Design review of a minibinder against a Streptomyces SH3 domain-containing protein

The target was an SH3 domain-containing protein from Streptomyces: MNIERTAAKAAPGTTAAVLTLTLLGALFSSPAGAAPRQGDFTATGVKIHESYSTTSSARGHGNPGDGYTWMGGQANAEAVPCPDGSVKDHWTYIHNNRTGVEGYVSDCFIKEY

The starting binder was: YEEEIEKLFDGLGAGVATSYNIMEAARKAGDTELYNRMRSIYNRLGEAYEEVYEIAKALKAAQ

Predicted complex (target, then binder):
């Protein structure tokens, strides 16, 4: 899903004729580049591990609606059979946006927006 | 190349995590300029991470 985030409503200067000119537009300088990568958990009780293996300790759990911020990952890690029948060996390092817990999650159980 | 690609992943992953942490600290401190600069670095490192991942997959498939 490609969501366009237009900040057109920042100042209701819609009406703006002249006043907008100035401009405080410099104060509205949009950040360069995209927002940090975001996603969500696709199952309940997803373990957030301290390493990229299913046998490493869980630091916490993620649930749909928590949201996560992407913080990197590891390729060629432990392969995990996904519910859809695929097998994935990439693990993503995340920050759970609800709880603040950081750790590795198999890509089987997350989806980037 | 496998060993060197793995080292590249390690470096890029650490960079992403560190830049995220710095940008969040800057956001909490109200330092908009630092936040924006570190967010740009985070995004650039993420793009590099994805490119390396695609290269690694292509090399493996060519074997």
């Amino acid at each position: 899903m490609n969501i366009e985030r237009t900040a057109a409503k920042a100042a209701p200067g819609t009406t703006a004729a002249v006043l907008t000119l100035t401009l405080l537009g410099a104060l509205f300088s949009s950040p360069a580049g995209a927002a940090p990568r975001q996603g969500d958990f696709t199952a309940t009780g997803v373990k957030i591990h301290e390493s990229y293996s299913t046998t490493s300790s869980a630091r916490g759990h993620g649930n749909p609606g928590d949201g996560y911020t992407w913080m990197g990952g590891q390729a060629n890690a432990e392969a995990v059979p996904c519910p859809d029948g695929s097998v994935k060996d990439h693990w993503t390092y995340i920050h759970n946006n609800r709880t603040g817990v950081e750790g590795y999650v198999s890509d089987c159980f997350i989806k980037e927006y | 190349y496998e060993e060197e690609i793995e080292k590249l992943f390690d470096g890029l992953g650490a960079g992403v995590a560190t830049s995220y942490n710095i940008m969040e600290a800057a956001r909490k401190a109200g330092d908009t300029e630092l936040y924006n600069r570190m967010r740009s670095i985070y995004n650039r490192l993420g793009e590099a991470y994805e490119e390396v991942y695609e290269i690694a997959k292509a090399l493996k498939a060519a074997q």

All structures and binding outcomes described here were computed by a model, and none was measured.

For the binder carrying E50R, predicted association with the target was strongly disfavored relative to the starting design, which remained the current lead. E50, on the binder's second helix, had formed a salt bridge with target R37. The mutant could not be placed reliably, probably because arginine set one positive charge against another.

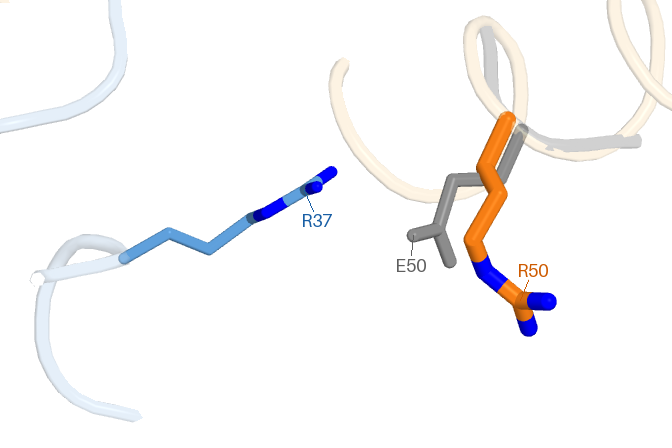
Binder substitution E50R near target R37, overlaid on the earlier pose, with the old side chain gray, the new one orange and target residues blue. Dashes in these pictures mark polar contacts in a single prediction; the text follows the consensus of the predictions, so the two can differ.

The Y49H mutant, set against the current lead, was a much weaker binder in the model. On helix 2, Y49 had rested against target W70 and G73 and hydrogen-bonded to H90 and the backbone of G73 and Q74. No dependable pose emerged with histidine, which may have been too short to span these partners.

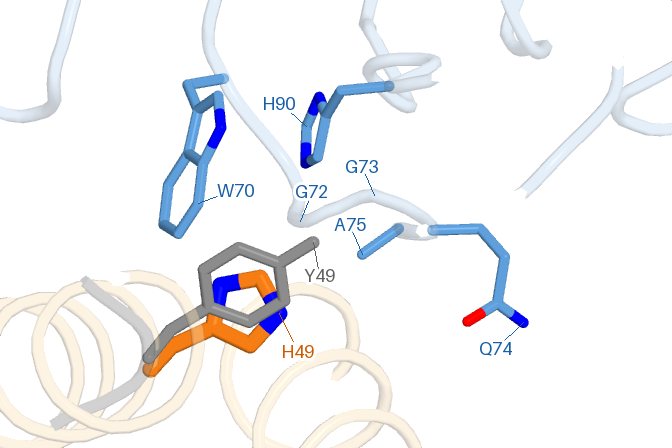
Y49H overlaid on the earlier pose, with target W70, G72 to A75 and H90.

The expected effect of Y42F/Y49F on affinity was severely detrimental. Binder Y42, also on helix 2, had touched target P36 and W70 and hydrogen-bonded to the backbone of R37 and W70. Keeping both rings without their hydroxyls left the binding mode uncertain, suggesting that at least one hydroxyl mattered.

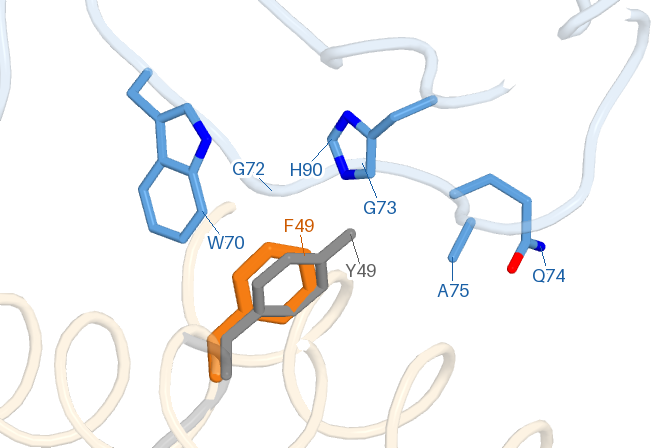
Y49F overlaid on the earlier pose, with target W70, G72 to A75 and H90.

According to the prediction, E50D made the binder far better at holding the target, and this mutant became the current lead. Aspartate kept the salt bridge with target R37, which also gained a hydrogen bond to the backbone of binder G46. The shorter acid plausibly held the arginine closer to the helix, where it could make both interactions.

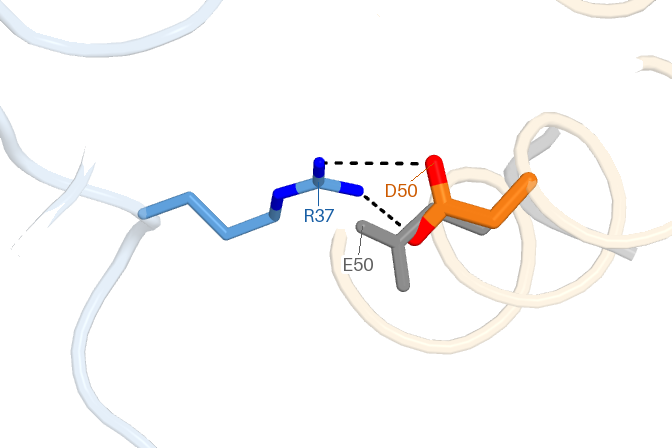
E50D with target R37.

The A17W/N43K mutant was dropped, with much worse predicted binding. On helix 1, A17 had only grazed target M71, whereas tryptophan lay against M71 and Y93. On helix 2, lysine traded the hydrogen bond between N43 and the target's A34 backbone for contact with P36. Binder M23 lost its own contact with P36, and Y42 touched target R37 but no longer bonded to its backbone. Neither substitution could be blamed alone.

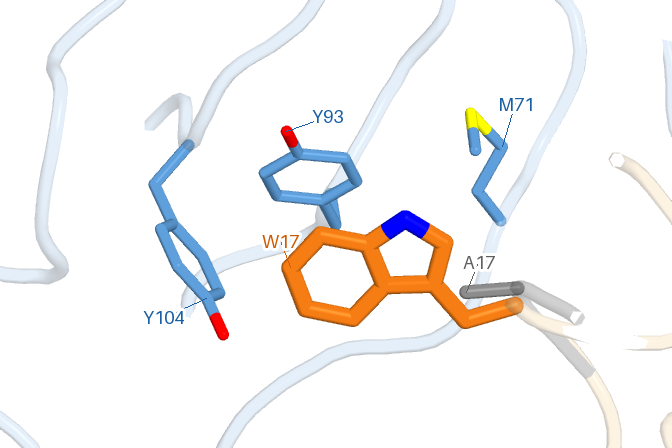
A17W with target M71, Y93 and Y104.

With D10S/Y42L, modelled association was strongly disfavored relative to the current lead. D10, on helix 1, had made only marginal contact with target Q74, and serine found no stable partner. Leucine at binder position 42 still touched target P36 but lost W70 and both backbone hydrogen bonds. That seemed the likelier cause, although the substitutions were not separated.

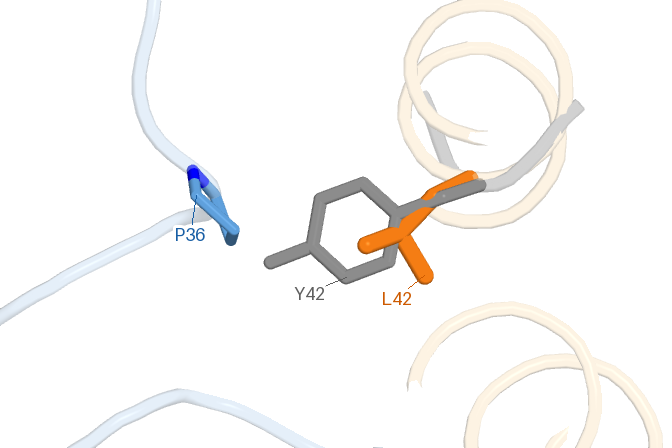
Y42L with target P36, the old binder overlaid on the new pose.

Compared with the current lead, Y49T was predicted to be a far weaker binder. Threonine retained contact with target W70 but lost the hydrogen bonds to G73, Q74 and H90, and the binder shifted on the target. A hydroxyl on a short side chain apparently could not replace one held at the tip of a ring.

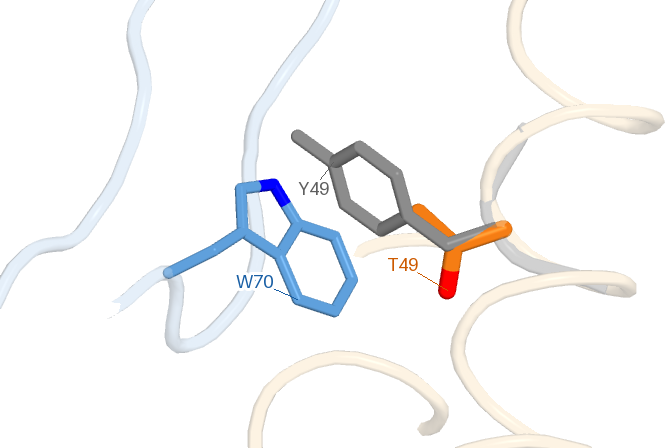
Y49T with target W70, the old binder overlaid on the new pose.

The computed effect of N21Q/G46D on affinity was highly detrimental. Binder N21, on helix 1, had only brushed target M71 and E102, while the backbone of G46, on helix 2, had bonded to target R37. The mutant gave no trustworthy complex. Aspartate may have crowded the space glycine left open, though a contribution from N21Q could not be excluded.

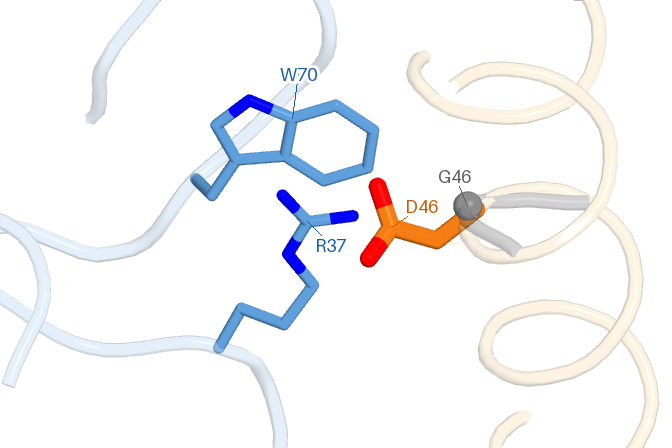
G46D overlaid on the earlier pose, with target R37 and W70.

In the prediction, R39V left the binder no better or worse at holding the target, and it was not kept. R39, on helix 2, had lain along target G33, A34 and P36 and bonded to the A34 backbone. Valine touched A35 instead, and new contacts elsewhere included a hydrogen bond from binder Y20 to target H95. The positive charge appeared dispensable.

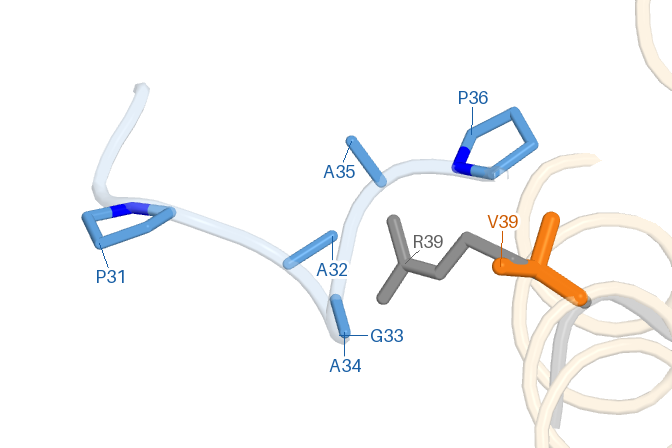
R39V with the target segment from P31 to P36.

The D10Y mutant brought no predicted gain or loss and was set aside. Aspartate had scarcely reached target Q74, and tyrosine made no lasting contact, so the large ring seemed to have nothing to settle against.

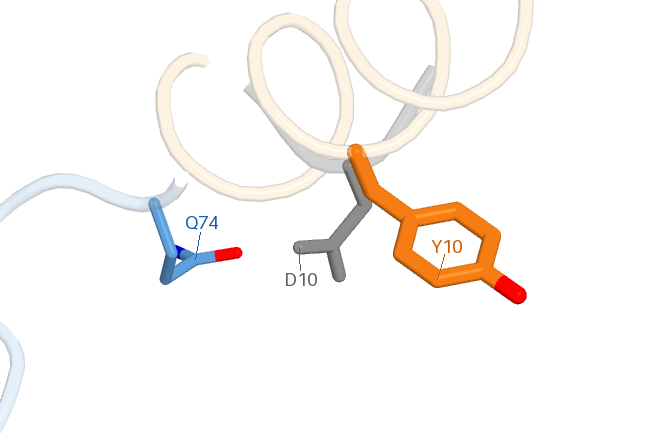
D10Y with target Q74.

For the binder carrying G46L/Y53S, computed association was heavily disfavored relative to the current lead. Before the change, the G46 backbone had bonded to target R37, and Y53, farther along helix 2, had covered target A75 and H90. No reliable placement was found afterward. Added bulk at 46, loss of the ring at 53, or both could have been responsible.

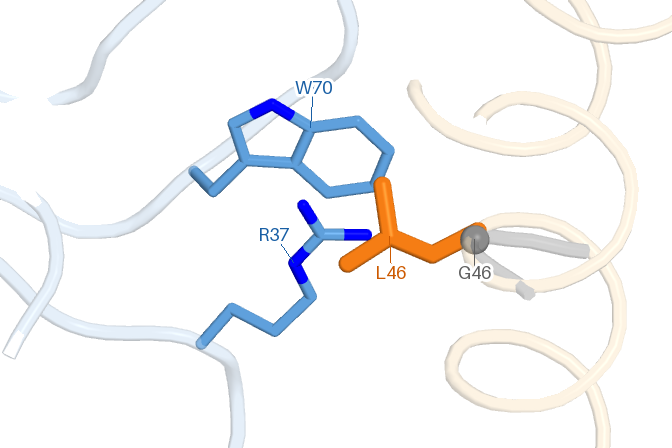
G46L overlaid on the earlier pose, with target R37 and W70.

The Y20E mutant was expected to be a much weaker binder than the current lead. Y20, on helix 1, had nestled against target T69, M71 and H95, and with glutamate the model could not settle on a pose. A charged carboxylate was probably a poor match for a patch that had accommodated a broad aromatic ring.

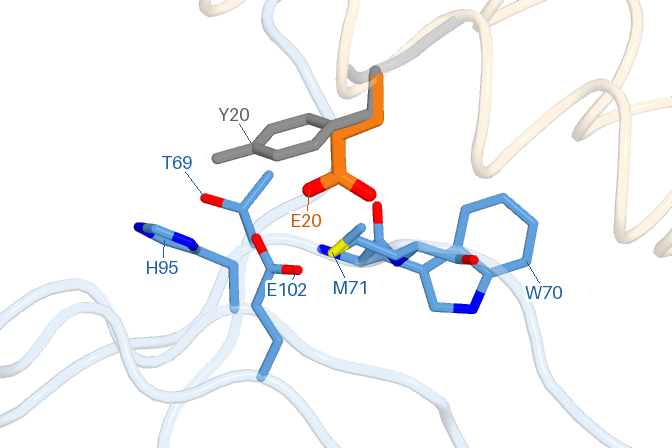
Y20E overlaid on the earlier pose, with target T69, W70, M71, H95 and E102.

No effect on affinity was expected from E4L, and the current lead stood. Neither glutamate nor leucine at this early position of helix 1 made sustained contact with the target, consistent with a site outside the interface.

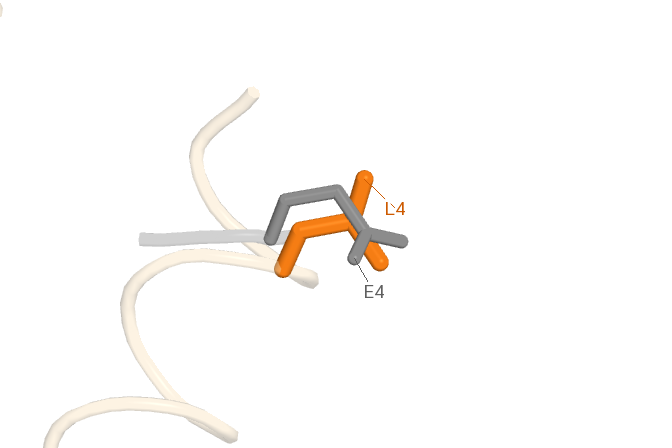
E4L, with no target residue near enough to be drawn.

According to the prediction, D10N/R39L made the binder better at holding the target, and both substitutions joined E50D in the current lead. Asparagine, like aspartate, only skimmed target Q74. Leucine gave up arginine's contact with target G33 and its backbone hydrogen bond but stayed against A34 and P36, while binder F9 gained contact with Q74. A nonpolar side chain plausibly suited the alanine and proline, but the gain belonged to the pair of substitutions.

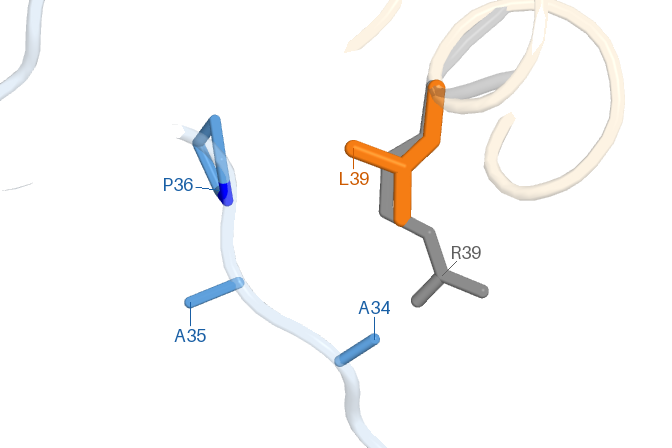
R39L with target A34, A35 and P36, the old binder overlaid on the new pose.

The G13S mutant was a keeper, with better predicted binding, and became the current lead. Glycine on helix 1 had made only faint contact with target M71 and G72. Serine fitted against G72 and hydrogen-bonded to the G73 backbone, suggesting room for a small polar group beside this loop. Binder V16 lost contact with target G72 as Y49 gained it, and binder E6 added hydrogen bonds to target Y52 and Q74.

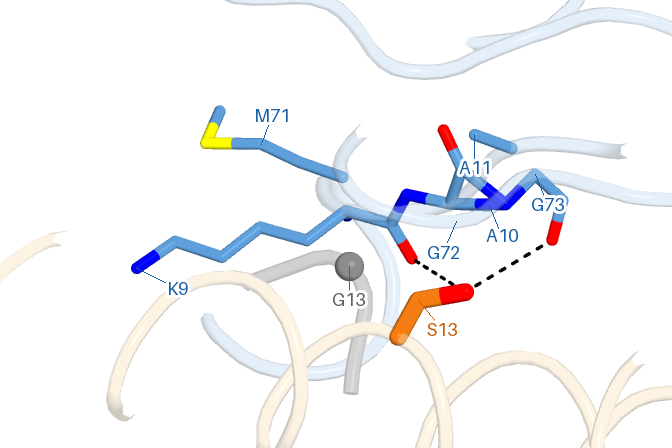
G13S with target K9 to A11 and M71 to G73.

With T32E/L39N, predicted association was disfavored relative to the current lead. Binder position 32, on helix 2, had no stable target partner before or after. Asparagine at 39 bonded to the backbone of target A34 but gave up leucine's nonpolar contacts with A34 and P36, the more likely source of the loss.

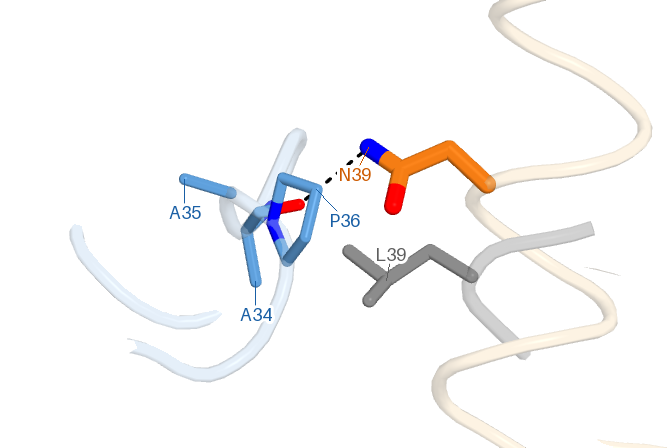
L39N with target A34, A35 and P36.

The E6D/A56M mutant, set against the current lead, was modelled as an equivalent binder and was not adopted. On helix 1, aspartate lost the hydrogen bonds E6 had made to target Y52 and Q74. On helix 2, methionine leaned on target A75, which alanine had hardly reached, and binder K60 gained a hydrogen bond to target N76. The substitutions may have offset each other, or each may have mattered little.

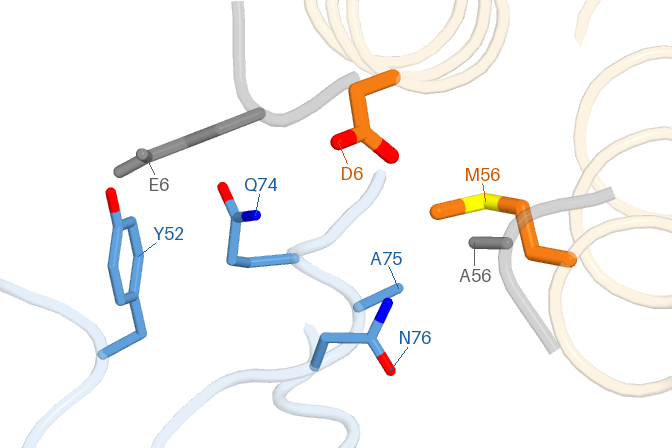
A56M and E6D with target Y52, Q74, A75 and N76.

The predicted effect of L39N alone on affinity was detrimental, so leucine stayed. Asparagine again exchanged close contact with target A34 and P36 for a hydrogen bond to the A34 backbone, and binder E6 and N10 lost their hydrogen bonds to the target. The penalty therefore did not require T32E, supporting a preference for nonpolar contact at 39.

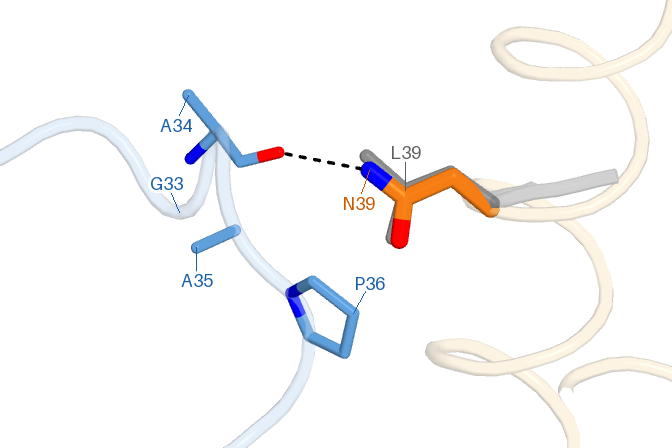
L39N with target G33 to P36.

In the model, E6T/Y49F made the binder far worse at holding the target, and it was rejected. Threonine lost the bonds to target Y52 and Q74. Phenylalanine kept the ring contacts with target W70, G72 and G73 but lost the hydrogen bonds to G73, Q74 and H90, and the pose moved. Since E6D/A56M had shed the same E6 bonds at no net cost, the missing tyrosine hydroxyl was the likelier cause.

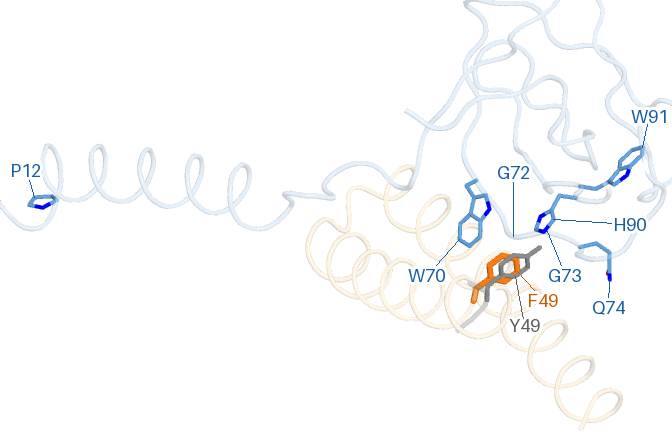
Y49F with target P12, W70, G72 to Q74, H90 and W91.

The best design overall carried D10N/G13S/R39L/E50D and was predicted to bind far better than the start, with a confidently modelled interface: YEEEIEKLFNGLSAGVATSYNIMEAARKAGDTELYNRMLSIYNRLGEAYDEVYEIAKALKAAQ

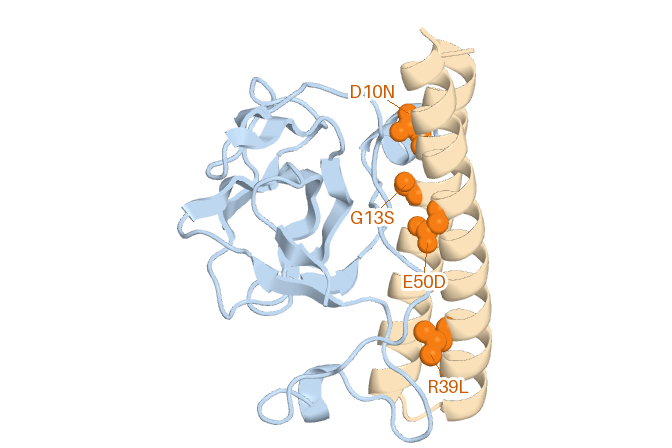
The whole final complex, with the target pale blue, the binder pale orange and side chains that differ from the start as orange spheres.

The predictions favored a binder anchored by tyrosines: Y49 against target W70 and bonded to G73, Q74 and H90; Y20 against target P36, T69, M71 and H95; and probably Y42, changed only in double mutants, bonded to the backbone of target R37 and W70. Opposite target R37, they favored an acid at binder position 50, with aspartate well ahead of glutamate. Serine at 13 suited the target's G72 and G73, and leucine at 39 suited its A34 and P36. Binder positions 4 and 10 were more permissive.

The changes to avoid, on these predictions, were a positive charge at binder position 50, an acid at 20, asparagine at 39, and removal of the ring or hydroxyl at 49 and probably at 42. Glycine at 46 looked safest left alone, as did A17, N43 and Y53, although the evidence for each came only from paired substitutions.